# Antibody Fv variants against a Stage 0 sporulation protein A homolog

The target was the Stage 0 sporulation protein A homolog from Clostridia.

Target sequence: MYCIAILTDQKQEGQNCAEYIRNYCTEKKIFPLIEIYQDQEQFFEWTRKTVPAVVLLALPGVSGLNAAEHLRSLYPKCGIIWCSDLDFSLHAFRMRIEYFFMKPMEEQKIKEGLSIWFERSKVI

Starting Fv, numbered sequentially along each chain: VH: QVQLVQSGAEVKKPGSSVKVSCKASGYTFDLYSDHWVRQAPGQGLEWIGVILADVNFTAYNQKFKGRATITADKSTSTAYMELSSLRSEDTAVYYCARFEFDDELPGEGTVVWGQGTLVTVSS VL: QIQLTQSPSSLSASVGDRVTITCSASSSVFNVYWYQQKPGKAPKAWIYKTSNLESGVPSRFSGSGSGTDYTLTISSLQPEDFATYYCQQFNFDPQTFGGGTKVEIK

This is the structural model for those sequences.
């Protein structure tokens, strides 16, 4: 069973993202636990108990950059799919982020990110 | 190693503006952020703002929003901080500081400080 | 905004003393950074990411902590360690500094 977490500062964005993840997972016949967080402090406290398999990171600006760095440092095996309002593509490449894309958040981009992560994780 | 060299001391009248420059020389990483910090006489450090020129991002301490403008010129490797509507309380040493991204250890690299620029606001 | 409260604001200690400086955040941060500043000089990077010493920093210095509570420790104070030490967080905007701790040698 996979735990997929969503970290975003916008409630509606988190709910839409969860729906897109569910659509992808239903098509693949997998049934993850999906957690949505809007508060970084609560999110990182939760990760101390439960390390997610992959995080959909949608915090804006430098908050997103800092969260991505912290996640990679704390949990090297945790996948990160990063959606930002700023072009952090070079930062994402250097941190070996699984998938980076610019907002707006689109279902096809989330599906593509999840597909890349699932392909890489099968080797494990 | 990168070095940050700031423009010289300035004496300004209340109500005017000042623009402090910070030129990077020597070897530097291609990913970095340039921060501005000030220190009033006998006081602690106060963050003014940051620029990430590669992504066209600036952020400001709310205390200075509307008066501070941070810009960069990548062709000359120079960052600028302009503070308008100066008052005597703005008398301080103004520092630039560069946070460099180290690709061996994602996240934080080294932090390099400029020598500081004294700005004195007096009538 | 995250407030960083340093304690003590100043201290006097003898050469060879163990010195501990605290930095308390109003809410959890990922890391703190420490700077040493001598009179009339720019701050110097001293400890990054809570516990990592910058190049050239003597091994008598150490940093630790997590969440809201962080410390800088000098195991055996030396005359060249008199300075003001600042903690900083920049994980969340606006970035903030502690008020500083002035260390004086008796």
């Amino acid at each position: 069973m996979y735990c997929i977490a969503i970290l975003t500062d916008q409630k509606q964005e988190g709910q839409n993202c969860a729906e897109y993840i569910r659509n992808y997972c239903t098509e693949k016949k997998i049934f993850p636990l999906i957690e949505i967080y809007q508060d970084q402090e609560q999110f990182f406290e939760w990760t101390r108990k439960t390390v997610p398999a992959v995080v959909l990171l949608a915090l804006p600006g430098v908050s997103g950059l800092n969260a991505a760095e912290h996640l990679r440092s704390l949990y090297p095996k945790c996948g990160i799919i990063w959606c930002s309002d700023l072009d952090f593509s070079l930062h994402a490449f250097r941190m070996r982020i699984e998938y980076f894309f610019m907002k707006p958040m689109e279902e096809q981009k989330i599906k593509e990110g999840l597909s890349i992560w699932f392909e890489r994780s099968k080797v494990i | 190693q990168v070095q940050l060299v700031q423009s010289g001391a300035e004496v300004k009248k209340p109500g005017s503006s000042v623009k402090v420059s910070c030129k990077a020389s020597g070897y530097t990483f291609d990913l970095y952020s340039d921060h501005w910090v000030r220190q009033a006489p006998g006081q602690g450090l106060e963050w003014i703002g940051v620029i990430l020129a590669d992504v066209n991002f600036t952020a400001y301490n709310q205390k200075f929003k509307g008066r501070a403008t941070i810009t960069a010129d990548k062709s000359t490797s120079t960052a600028y901080m302009e503070l308008s509507s100066l008052r005597s309380e703005d008398t301080a040493v103004y520092y630039c500081a560069r946070f460099e991204f180290d690709d061996e250890l994602p996240g934080e690299g080294t932090v390099v400080w400029g020598q500081g620029t004294l700005v004195t606001v007096s009538s | 905004q995250i407030q960083l409260t340093q304690s003590p604001s100043s201290l006097s200690a003898s050469v060879g003393d163990r010195v501990t400086i605290t930095c308390s955040a109003s809410s959890s941060v990922f890391n703190v950074y420490w700077y040493q500043q001598k009179p009339g000089k720019a701050p110097k990077a001293w400890i990054y990411k809570t516990s990592n010493l910058e190049s050239g920093v003597p091994s008598r210095f150490s940093g630790s902590g997590s969440g809201t509570d962080y410390t800088l420790t000098i195991s055996s104070l030396q005359p060249e360690d008199f300075a003001t030490y600042y903690c900083q967080q920049f994980n969340f905007d606006p970035q903030t500094f502690g008020g500083g701790t002035k260390v004086e040698i008796k």

All structures and binding effects described here were predicted by computation, and none was measured.

## Trial 1: light S27V

Light S27V left predicted affinity about level, and the starting design remained the baseline. This CDR-L1 serine only grazed target E41, and valine made no steady contact, suggesting a peripheral position. Light F30 gained contact with target A67, to no evident benefit.

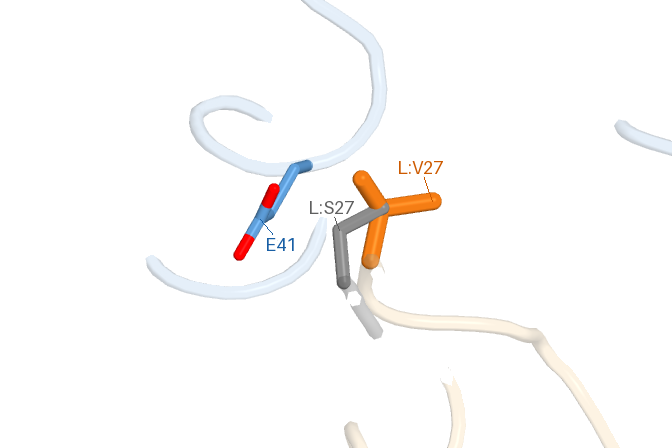
Light S27V near target E41, with the old side chain gray, the new one orange and the target blue. These views use one predicted model apiece and draw its polar contacts as dashes; the description keeps to bonds found in a majority of the models.

## Trial 2: light F90I

Predicted affinity rose with light F90I, which entered the baseline. Both residues at this CDR-L3 position made a backbone hydrogen bond to target N66, so the contacts did not explain the gain. The smaller isoleucine may have fitted better within the antibody.

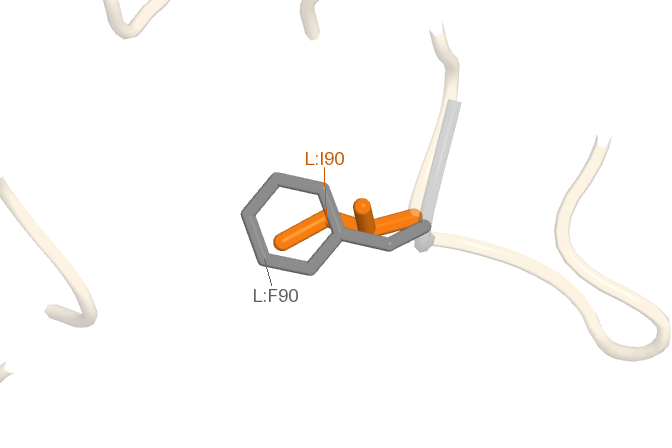
Light F90I, with no target residue close enough to draw.

## Trial 3: heavy L31S

Heavy L31S was predicted to bind far worse and was dropped. The CDR-H1 leucine had rested against L90, H91 and R94 on a target helix. With serine, the complex could not be modelled reliably. A small polar side chain probably could not replace the nonpolar surface that leucine offered this patch.

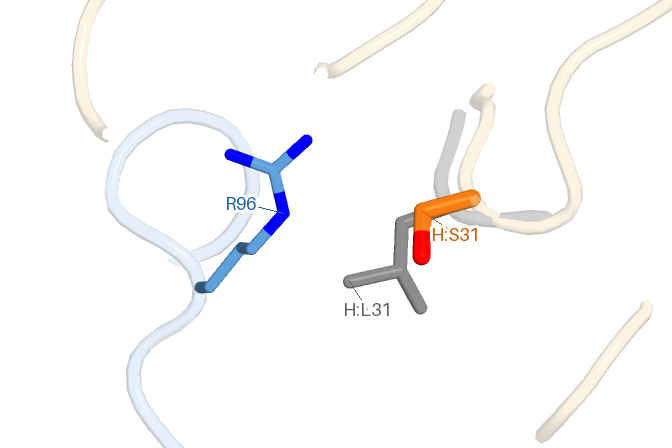
Heavy L31S with target R96, the old binder overlaid on the new pose.

## Trial 4: light F30S

Light S30 in place of phenylalanine (F30S) sent predicted affinity sharply down, leaving the baseline unchanged. The CDR-L1 ring had spanned target F44, N66 and H70, whereas serine reached only H70. Light N91 lost its backbone hydrogen bond to target N66. New contacts from light N91 to target H70, and from light F92 to target E41 and F44, apparently did not offset these losses.

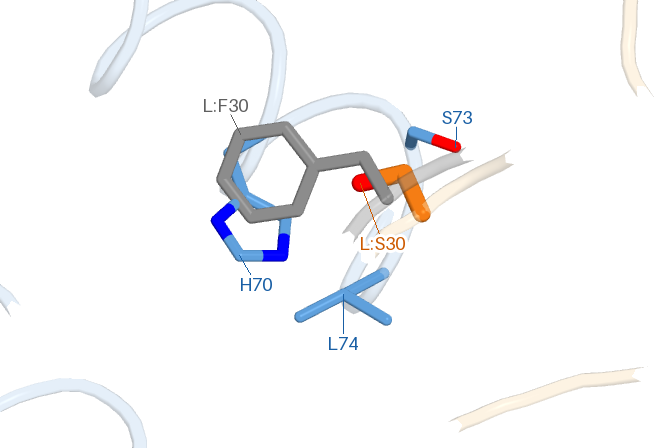
Light F30S with target H70, S73 and L74, the old binder overlaid on the new pose.

## Trial 5: heavy L52R

With heavy L52R, predicted affinity fell steeply, and the mutation was discarded. The CDR-H2 leucine had touched target V62 and F88, while the arginine variant gave no trustworthy binding arrangement. A long, charged side chain was probably a poor match for these hydrophobic residues.

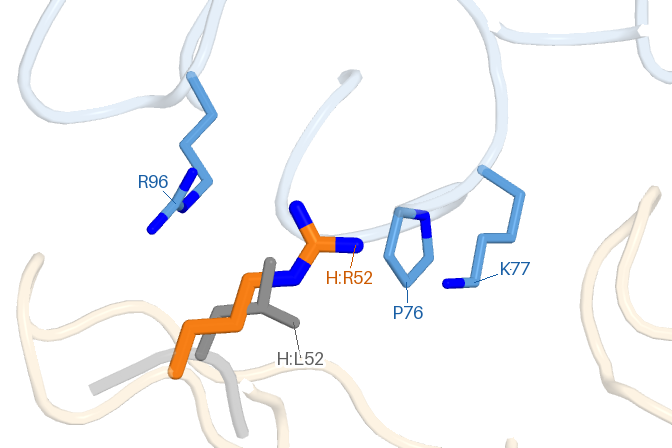
Heavy L52R with target P76, K77 and R96, the old binder overlaid on the new pose.

## Trial 6: light N91D

Light N91D was predicted to bind worse, so asparagine stayed in CDR-L3. The backbone hydrogen bond to target N66 survived, leaving the decline unexplained by contacts. Because the two residues are similar in shape, the added negative charge was a plausible cause.

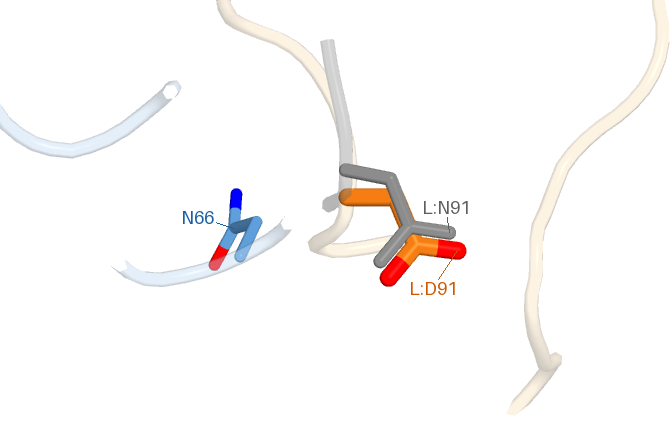
Light N91D beside target N66.

## Trial 7: heavy E108Y

Heavy E108Y raised predicted affinity and joined light F90I in the baseline. The CDR-H3 glutamate had only brushed target E69. Tyrosine lay against target L65 and made a backbone hydrogen bond to E69, while heavy P106 gained contact with target R72 and M95. The gain may have come both from removing a negative charge near another and from adding a ring that could bury surface.

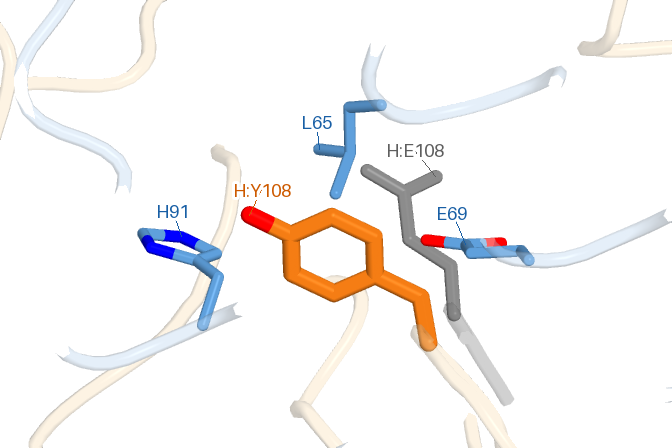
Heavy E108Y among target L65, E69 and H91.

## Trial 8: light F30T

The light F30T variant was predicted to bind far worse and was set aside. Threonine touched target H70 and hydrogen-bonded to it, but lacked phenylalanine's contacts with target F44 and N66. Elsewhere, heavy L52 met target F88 and light F92 met target Q40, while heavy P106 left target M95. The polar bond seemed a poor substitute for the ring's broad coverage.

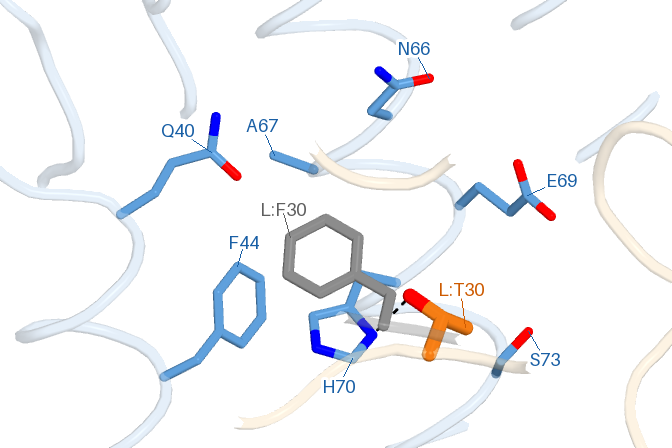
Light F30T with nearby target residues, including F44, N66 and H70.

## Trial 9: heavy L31R

Predicted affinity fell a long way with heavy L31R, and the baseline kept its leucine. Arginine still reached target L90 and H91 but not R94, which also lost its packing contact with heavy D103. Placing a positive charge beside the target's own arginine was probably unfavorable.

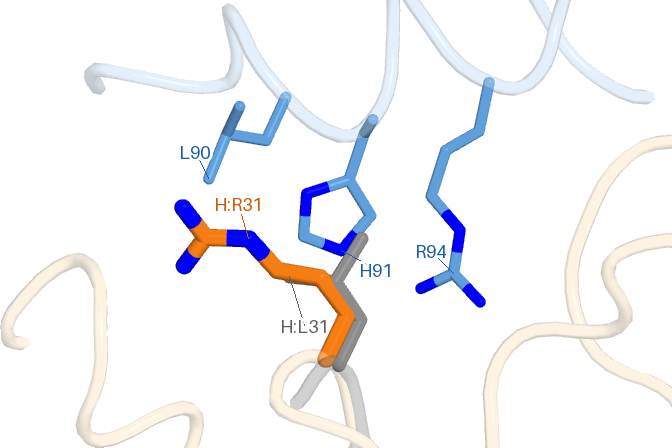
Heavy L31R beside target L90, H91 and R94.

## Trial 10: heavy L31F

Heavy L31F lowered predicted affinity and was not kept. Like leucine, phenylalanine contacted target L90, H91 and R94. However, heavy D103 no longer lay against target R94, nor heavy P106 against target M95. The larger ring may have disturbed the seating of CDR-H3, suggesting that shape mattered here along with hydrophobicity.

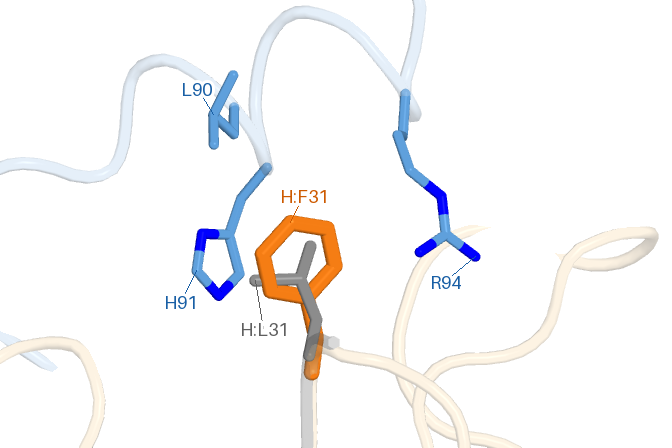
Heavy L31F beside target L90, H91 and R94.

## Trial 11: heavy Y108K

Heavy Y108K was predicted to bind worse, so tyrosine remained. Lysine held no steady contact, giving up both target L65 and the backbone hydrogen bond to target E69. Target R94 lost its contact with heavy L31 and its salt bridge with heavy D103, and heavy P106 parted from target M95. A charge opposite to that of target E69 was apparently no replacement for the ring.

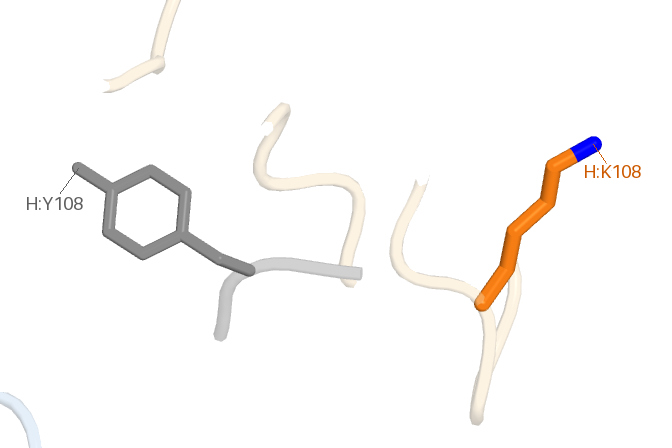
Heavy Y108K, the old binder overlaid on the new pose, with no target residue close enough to draw.

## Trial 12: light Q95A

With light Q95A, predicted affinity rose, and this variant became the baseline. Neither glutamine nor alanine at this CDR-L3 position touched the target steadily. Elsewhere, heavy Y108 settled against target H91, and light K49 in CDR-L2 formed a salt bridge with target E69. The effect was presumably indirect, with the smaller side chain perhaps giving neighboring loops room to adjust.

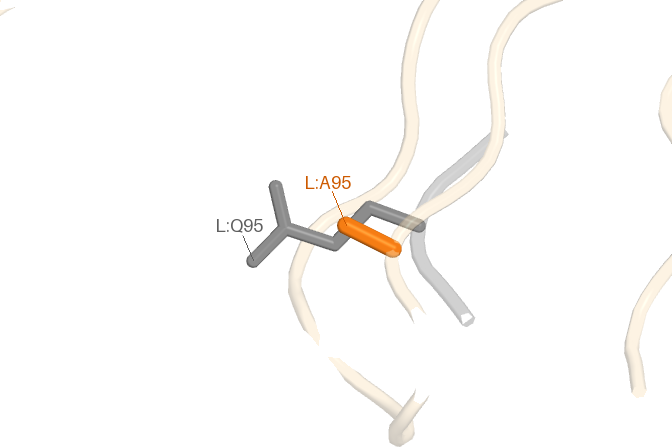
Light Q95A, with no target residue close enough to draw.

## Trial 13: heavy G107K

Predicted affinity fell with heavy G107K, which was discarded. The CDR-H3 glycine had skimmed target E69, and lysine found no lasting partner. Its neighbors suffered: heavy P106 lost target R72 and M95, and heavy Y108 lost target L65, although light S28 gained target E41. Glycine may have allowed a backbone shape that positioned both neighbors.

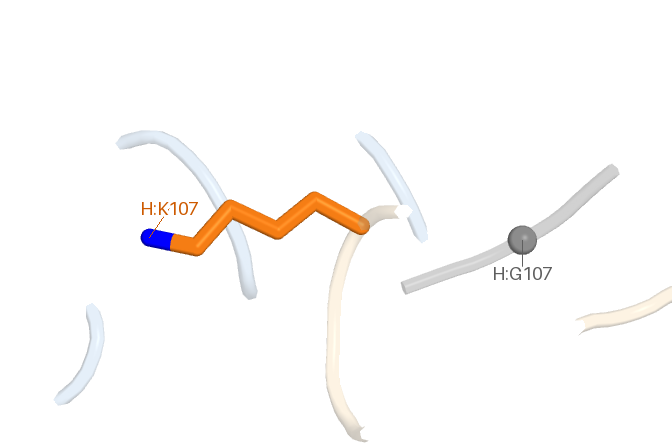
Heavy G107K, the old binder overlaid on the new pose, with no target residue close enough to draw.

## Trial 14: light F30L

Light F30L was predicted to bind worse, and the baseline stood. Leucine retained phenylalanine's contacts with target F44, N66 and H70. Heavy L31 lost target R94, while heavy Y108 gained a backbone hydrogen bond to target E69 and light S28 reached target E41. These mixed changes gave no clear explanation, but a flat ring may have suited the target's aromatic F44 and H70 better than a branched side chain did.

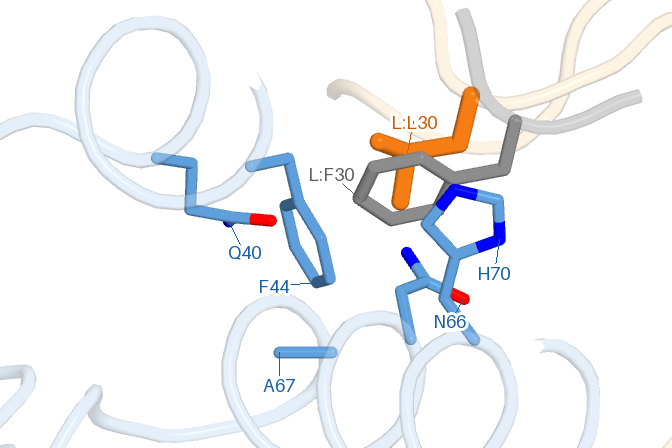
Light F30L among target Q40, F44, N66, A67 and H70.

## Trial 15: light F30G

Light F30G reduced predicted affinity and was not carried forward. The ring's contacts gave way to a backbone hydrogen bond to target H70, and the binder shifted. Heavy L52 reached target F88, heavy F57 reached target G61, and heavy Y108 exchanged its hydrogen bond to target H91 for a backbone one to target E69. Packing was lost between heavy D103 and target R94, and between heavy P106 and target S73. The shift may have partly compensated for the missing ring, which would explain why glycine cost less than serine or threonine had against earlier baselines.

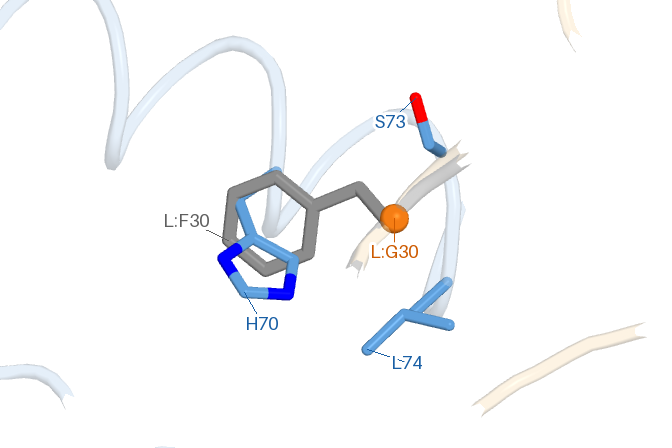
Light F30G with target H70, S73 and L74, the old binder overlaid on the new pose.

## Final design: light F90I, light Q95A and heavy E108Y

The best design carried these three mutations. It was predicted to bind far better than the start, and its interface was modelled with confidence.

Final sequence: VH: QVQLVQSGAEVKKPGSSVKVSCKASGYTFDLYSDHWVRQAPGQGLEWIGVILADVNFTAYNQKFKGRATITADKSTSTAYMELSSLRSEDTAVYYCARFEFDDELPGYGTVVWGQGTLVTVSS VL: QIQLTQSPSSLSASVGDRVTITCSASSSVFNVYWYQQKPGKAPKAWIYKTSNLESGVPSRFSGSGSGTDYTLTISSLQPEDFATYYCQQINFDPATFGGGTKVEIK

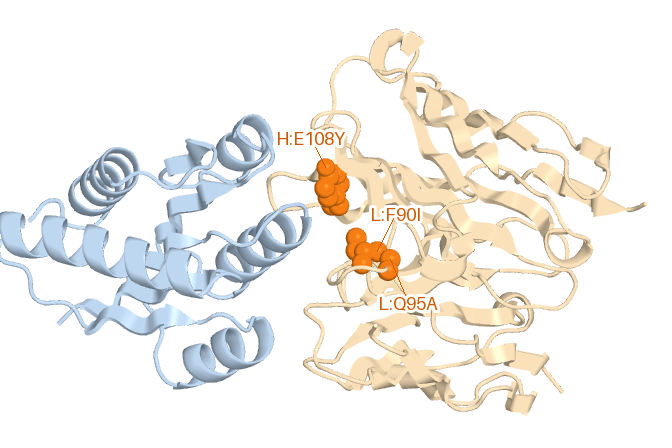
The final complex, with the target pale blue, the binder pale orange and the side chains that differ from the start as orange spheres.

## What the predictions favored

The predictions favored well-fitted hydrophobic side chains on the target's helices: leucine at heavy 31 against target L90, H91 and R94, phenylalanine at light 30 against target F44, N66 and H70, and tyrosine at heavy 108 against target L65 and H91. Heavy L52, V55 and F57 together covered the nonpolar patch of target V62, L86 and F88, while heavy F101 and P106 both met target M95.

Polar contacts completed the modelled interface. Heavy D30 and D103 formed salt bridges with target R94, as did light K49 with target E69, though none was tested by mutation. Light I90 and N91 made backbone hydrogen bonds to target N66. The predictions also preferred isoleucine at light 90, alanine at light 95 and glycine at heavy 107, probably for their effects on loop fit.

The changes predicted to be most costly were serine or threonine at light 30, serine or arginine at heavy 31, and arginine at heavy 52. Also disfavored were leucine or glycine at light 30, phenylalanine at heavy 31, aspartate at light 91, and lysine at heavy 107 or 108, even with target E69 nearby.